Mutations in an antibody Fv designed against ribonuclease PH

Target, ribonuclease PH: MKRTAVLRRLRRAARDAGVSYDVVELTNHTGVVVGGVRSTLGRHTEIDDVTVRKFFDQYATVLGKGWWR

Starting Fv, with its heavy (H:) and light (L:) chains each numbered sequentially: VH: QVQLQQPGAELVKPGASVKLSCKASGYTFTRYGMHWVKQRPGRGLEWIGRILPQNGATAYNEKFKSKATLTVDKPSSTAYMALSSLTSADSAVYYCARNGTIGDASYFYWGQGTTLTVSS VL: QAVVTQESALTTSPGETVTLTCRSSTGAVTEAHFANWVQEKPDHLFTGLIGGTSDRTPGVPARFSGSLIGDKAALTITGGQTEDEAIYFCALAQGNLWVFGGGTKLTVL

Folding the sequences together gives this model.
């Protein structure tokens, strides 16, 4: 999945749920805070499906389990 | 056309519980968060909490965590807020409000509100 | 625990431009607060005007615009009209929570 599509999907889900979305660019990663939950995403143009699912699951406490399906 | 239907009024006695309803139509119920807001006489809005109908995930204002419980019934596209151990401080207008679909987090789809009167 | 502060009341005249502000006790208001502006008309009618700082809700007149000015969110009414007399609330997202301001009563004379 394209990195930009991963971030767009997360931002849209946050907006639809009515929670905050913030991005902080780090040296080798992008830090993403959704509703106070922090995680990071690498800067590769393409991200494999397993990594994408793990990244999305970090936000399950805010967006609910399986929100990204 | 988006509609959020709420009963106009509820009259209850102190110490009782009540379950307020918000029936949604005109959109895909499971796609957007449903928020609840309290308005006391005179002015002021207080955000009570939010539920995500897709998966039942909730978030609450700490002030209301022991007072309010949010649920949904997906088949009927209805959101509910249960209020427990009612006192006169719970007398207010209660709104449900859905997030916007068009790239925003606005409360621009508001229900008409339910006037709750807790009378001794 | 954030407090969101708005002007209590403002007066304007038809055709004039007026700006309402929304301040957070925790610091500068940014895009991450998703500032919302909501209009309450006298019959308890609530209309969402602006979300995500500047995104106008469909059907809302173009005279309503949202922005960040300095450390605050702002609602600007360009060429105000008599029907714009209302109470205007801002709301800011703070993590997983929302906080409403106290509301600004706008009088149009």

All structures and outcomes here are computed rather than measured, and real binding may differ.

L:F34Y is predicted to be advantageous relative to the starting design. In CDR-L1, L:Phe34 lies against target Val19, Ser20 and Tyr21, whereas the tyrosine keeps Tyr21 and reaches target Arg15. H:Asp104 also gains a salt bridge to target Arg11. The hydroxyl may make the ring a better neighbor for arginine. This mutant becomes the working design.

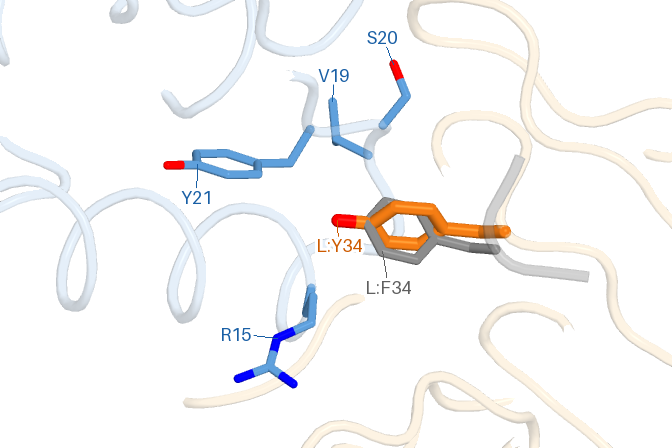
L:F34Y with target Arg15, Val19, Ser20 and Tyr21, showing the old side chain in gray, the new one in orange and the target in blue. Dashes in these pictures mark polar contacts in a single prediction; the discussion ignores those that don't recur across predictions.

With H:L52I + L:A32S, the modelled interface improves. In CDR-H2, isoleucine covers target Ala17 and Leu63 as leucine did, and in CDR-L1, serine takes over alanine's contact with target Asp22. Hydrogen bonds from H:Arg50 and H:Asp104 to the target are lost. Isoleucine may fit the nonpolar patch better, or serine may suit the acid, but the contacts do not explain the gain. Both mutations are carried forward.

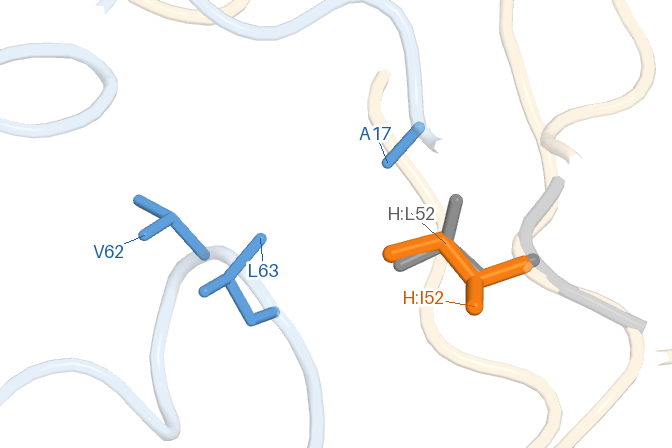
H:L52I with target Ala17, Val62 and Leu63.

H:I52L + H:A57L, both in CDR-H2, is expected to hurt. H:Leu52 retains target Ala17 and Leu63. Where H:Ala57 only grazes target Leu63 and Gly64, leucine presses against both and against Val62. L:Tyr34 gains contact with target Val19, but H:Asn55 loses Gly64, which may reflect crowding in the loop. Neither mutation is kept.

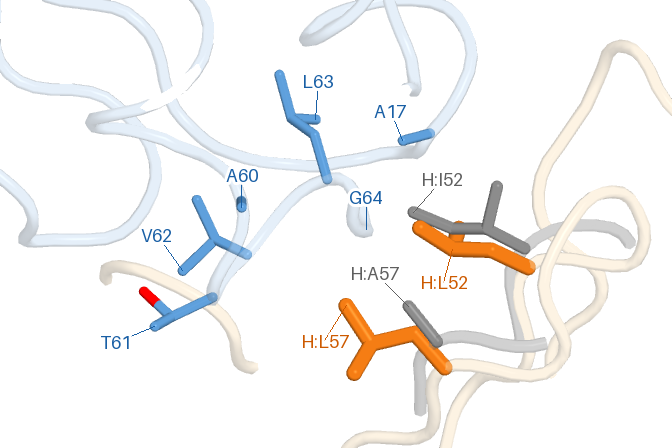
H:I52L + H:A57L with target Ala17 and Ala60 through Gly64.

H:G33A is predicted to be tolerated, with little net effect. This CDR-H1 position keeps its main-chain hydrogen bond to the backbone of target Asp16, and the added methyl meets target Ala17. Other contacts form, including a hydrogen bond from H:Arg50 to target Val62, while L:Ser32 leaves target Asp22. There appears to be room for a methyl but no reward, and glycine stays.

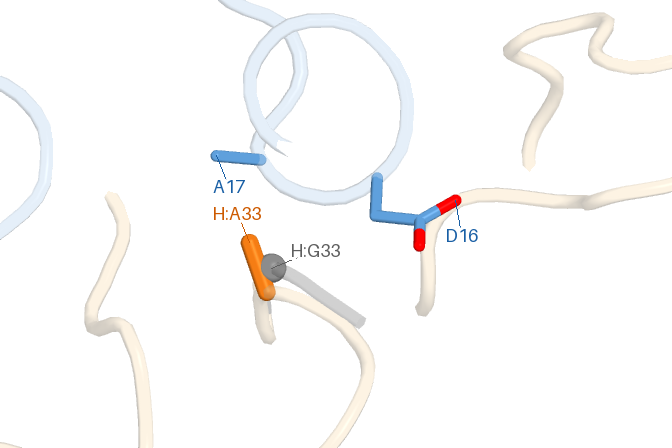
H:G33A with target Asp16 and Ala17.

H:H35Y + H:Q54M is computed to be strongly unfavorable. In CDR-H1, a histidine that scarcely reaches target Ala17 and Gly18 becomes a tyrosine bonded to the Gly18 backbone. In CDR-H2, glutamine's hydrogen bond to the backbone of target Trp67 gives way to a nonpolar contact. H:Asn99 shifts its hydrogen bond from Gly18 to target Arg15, so the tyrosine may displace an existing partner. Either mutation could be responsible, and both are dropped.

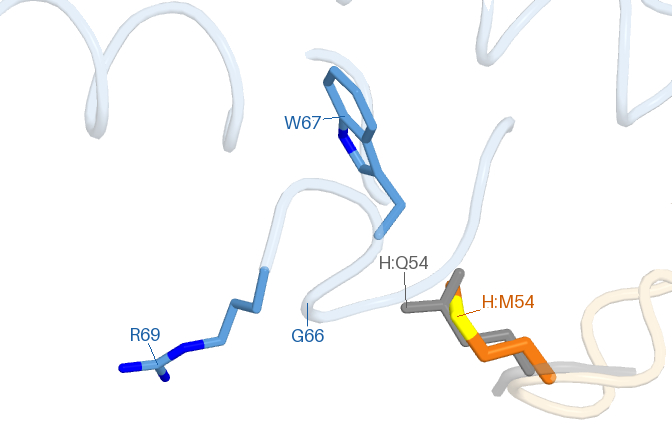
H:Q54M with target Gly66, Trp67 and Arg69.

With H:A57L alone, the modelled interface deteriorates. Leucine again turns alanine's marginal contact into a broad one across target Val62, Leu63 and Gly64, and H:Arg50 gains hydrogen bonds to the backbone of target Ala17 and Gly18. These additions do not explain the setback, although leucine may be too long for the site. It could by itself account for the earlier result with H:I52L, and it is not kept.

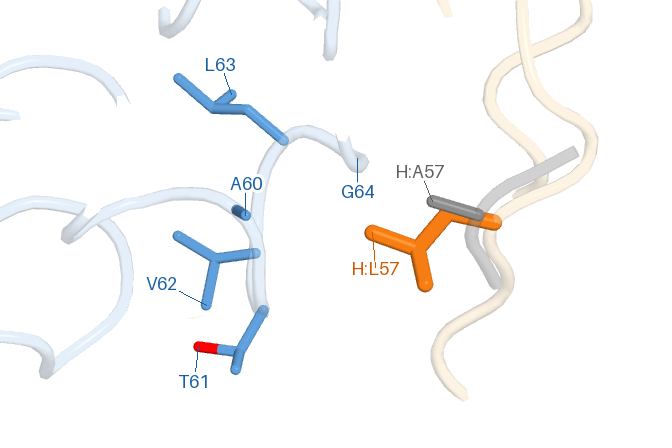
H:A57L with target Ala60 through Gly64.

H:A105S is expected to help. Alanine and serine at this CDR-H3 position both merely brush target Arg15, so no new contact accounts for the benefit. A hydroxyl might suit an exposed position or support the loop's shape. The serine joins the working design.

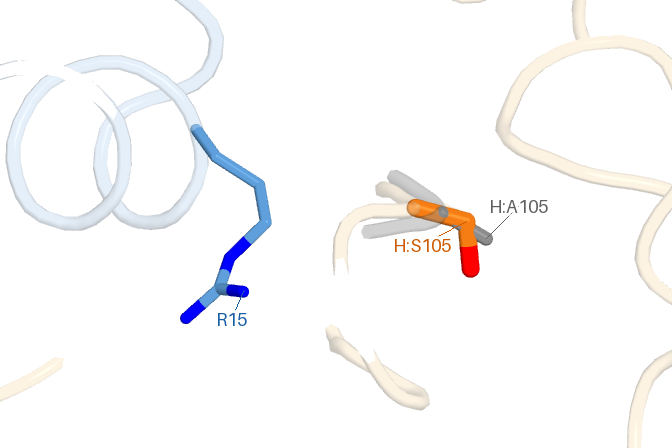
H:A105S with target Arg15.

H:G103W + H:S106E is predicted to be severely damaging. In the working design, both CDR-H3 residues hold target Arg15: H:Gly103 bonds to it through its own backbone, and H:Ser106 rests against it and bonds to its main chain. The mutant cannot be placed reliably on the target, so its contacts are unknown. Although glutamate complements arginine in charge, the larger side chains may disrupt a loop that needs small residues. The pair is discarded.

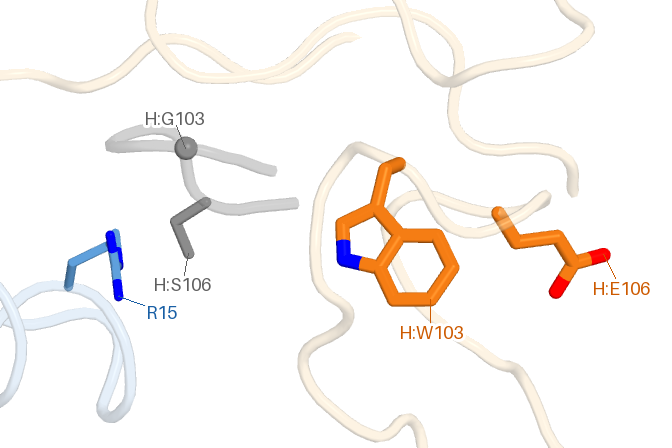
H:G103W + H:S106E, overlaid on the working design's pose, with target Arg15.

H:Q54L + H:S106G is expected to hurt badly. H:Gln54, here bonded to the backbone of target Gly66, becomes a leucine that only skims target Trp67. Glycine gives up the hold of H:Ser106 on target Arg15 and makes no lasting contact. H:Asn99 and H:Gly103 also lose their hydrogen bonds to the target, and H:Arg31 approaches the like charge of target Arg12. Removing these polar side chains seems to loosen a wider network, and neither change is adopted.

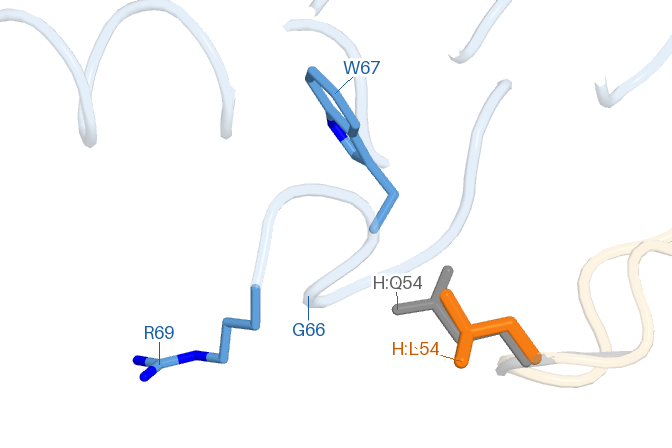
H:Q54L with target Gly66, Trp67 and Arg69.

With H:R50K + H:N99F, the modelled interface deteriorates sharply. In CDR-H2, arginine's contact with target Ala17 is replaced by lysine hydrogen bonds to the backbone of Ala17 and Gly18. In CDR-H3, asparagine touches target Asp16 and Ala17 and bonds to Gly18, whereas phenylalanine finds no stable partner. H:Thr101 and H:Ile102 gain contact with target Arg15, but the bonds of H:Gly103 and H:Ser106 and the salt bridge of H:Asp104 disappear. This suggests a rearranged CDR-H3, and the mutant is set aside.

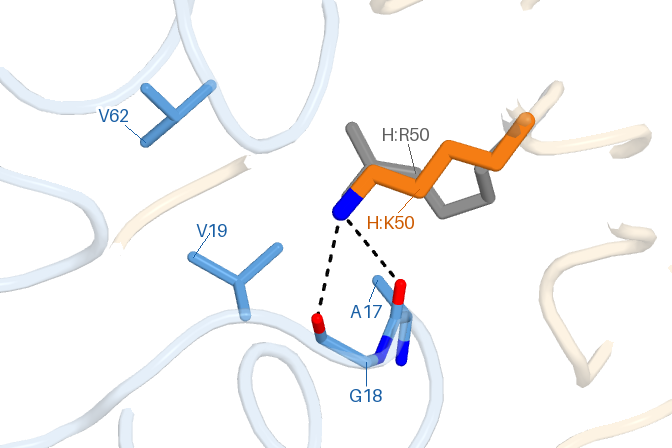
H:R50K with target Ala17, Gly18, Val19 and Val62.

H:S105N + L:G95I is computed to be highly unfavorable. H:Ser105 sits at the fringe of target Arg15, while L:Gly95 in CDR-L3 hydrogen-bonds to target Ser20 through its backbone. No dependable arrangement of the mutant complex emerges. A branched isoleucine could obstruct that close approach, although the asparagine may also contribute. The working design is unchanged.

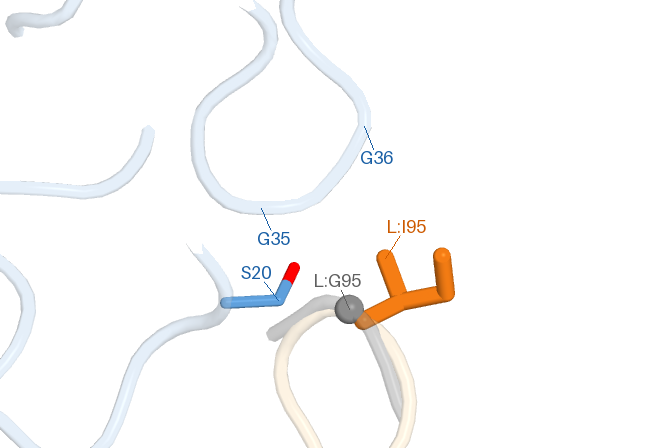
L:G95I with target Ser20, Gly35 and Gly36.

H:A57P + H:S106N is predicted to be damaging. Proline settles against target Gly64, which alanine hardly reaches, but asparagine loses serine's hydrogen bond and most of its contact with target Arg15. L:Tyr34 picks up Arg15, while H:Asn99 leaves target Asp16. The lost bond is a plausible cause, as is proline's constraint on CDR-H2. Both mutations are left behind.

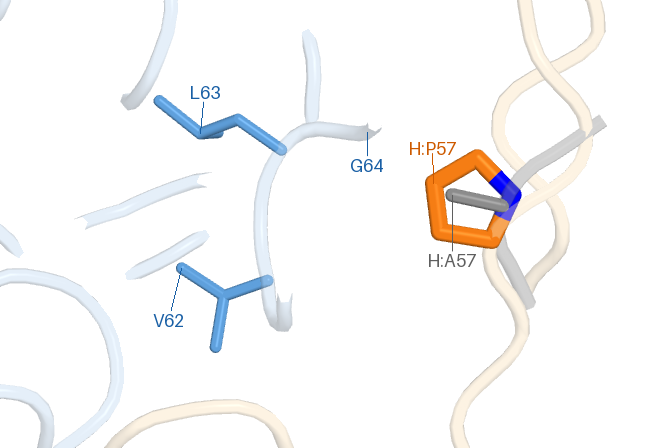
H:A57P with target Val62, Leu63 and Gly64.

The reversion L:S32A is computed to be roughly neutral. Serine now donates a hydrogen bond to target Asp22, and alanine simply rests against that residue. The bond seems to add little, perhaps because water competes for it. This hints that H:L52I supplies the benefit of the earlier pair, though the background has since changed. Serine is retained.

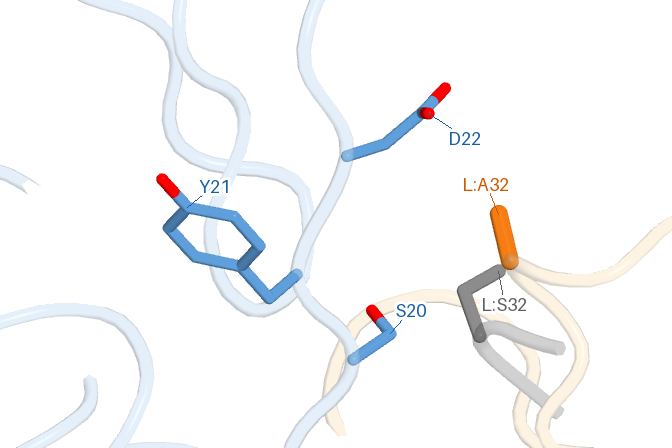
L:S32A with target Ser20, Tyr21 and Asp22.

H:G33A + L:G95N is expected to hurt. Both positions preserve their backbone hydrogen bonds, to target Asp16 and Ser20 respectively. Alanine adds contact with target Ala17, and asparagine with target Gly35 and Gly36, so the contacts offer no clear cause. Since H:G33A alone is tolerated in an earlier background, suspicion falls on the loss of a compact, flexible glycine in CDR-L3. The pair is not carried forward.

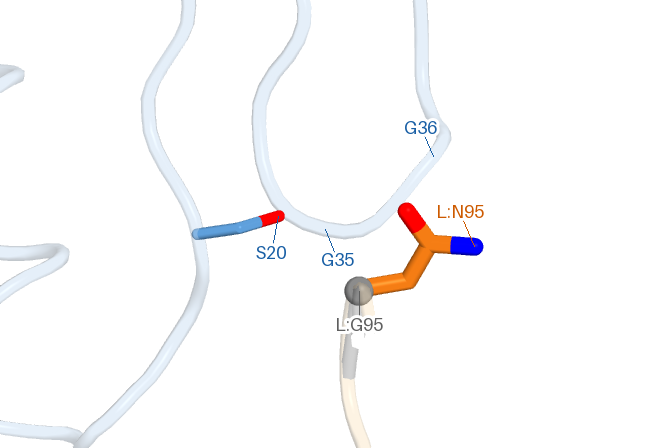
L:G95N with target Ser20, Gly35 and Gly36.

H:A57V + L:Y34M is predicted to be advantageous. Valine firms up alanine's faint contact with target Leu63 and Gly64 without extending to Val62 as leucine does. Methionine keeps the contacts that tyrosine now makes with target Val19 and Ser20, but gives up Gly18 and a hydrogen bond to the Val19 backbone. H:Arg50 gains a bond to the backbone of target Gly18. A compact valine and a flexible methionine may fit these surfaces better, though their effects cannot be separated. Both are kept.

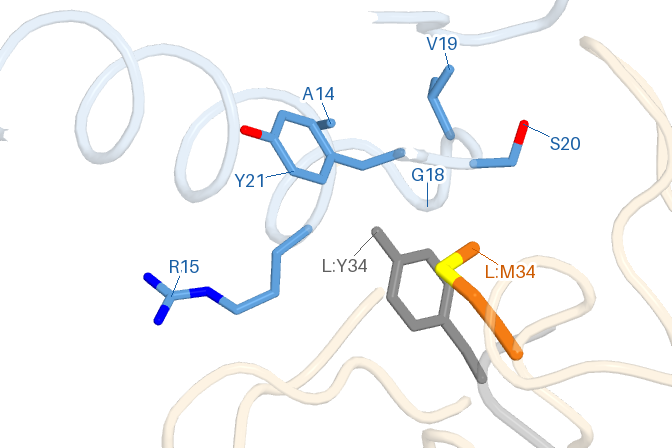
L:Y34M with target Ala14, Arg15 and Gly18 through Tyr21.

The best design overall carries H:L52I + H:A57V + H:A105S + L:A32S + L:F34M. It is computed to be far more favorable than the start, and its interface is modelled with confidence.

Its sequence is: VH: QVQLQQPGAELVKPGASVKLSCKASGYTFTRYGMHWVKQRPGRGLEWIGRIIPQNGVTAYNEKFKSKATLTVDKPSSTAYMALSSLTSADSAVYYCARNGTIGDSSYFYWGQGTTLTVSS VL: QAVVTQESALTTSPGETVTLTCRSSTGAVTESHMANWVQEKPDHLFTGLIGGTSDRTPGVPARFSGSLIGDKAALTITGGQTEDEAIYFCALAQGNLWVFGGGTKLTVL

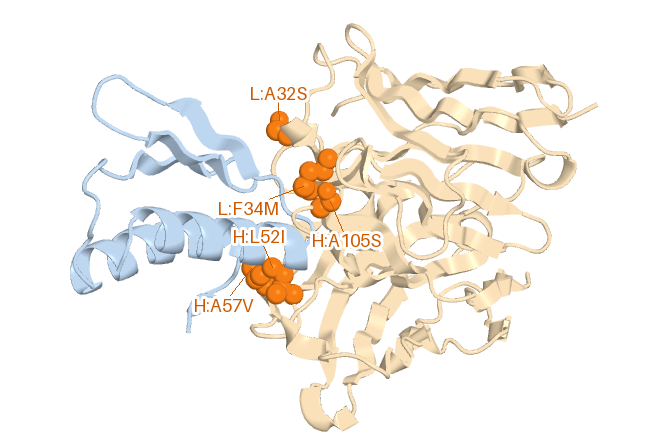
The final complex, with the target in pale blue, the binder in pale orange and the side chains that differ from the start as orange spheres.

The predictions favor a binder that grips the target from Arg15 to Ser20 with hydrogen bonds, many of them to the backbone. Small or polar residues serve this role at H:Gly33, H:Asn99, H:Gly103, H:Ser106 and L:Gly95, supported by H:Arg50 and L:Trp98 at target Gly18. Salt bridges join H:Arg31 to target Asp16 and H:Asp104 to target Arg11, while the amides of H:Gln54 and H:Asn55 engage the target backbone between Leu63 and Trp67. Moderately sized nonpolar residues complete the fit, with H:Ile52 and H:Val57 around target Leu63 and L:Met34 over target Val19 and Ser20. H:Ser105 is preferred to alanine, whereas alanine does about as well as L:Ser32 or H:Gly33.

The predictions disfavor leucine in place of H:Ala57. On the evidence of paired mutations, they also argue against enlarging H:His35, H:Asn99, H:Gly103 or L:Gly95 and against removing the hydrogen bonds of H:Gln54 or H:Ser106. Added contact alone is not enough on this target, and the changes expected to help are modest ones that leave the central polar network largely intact.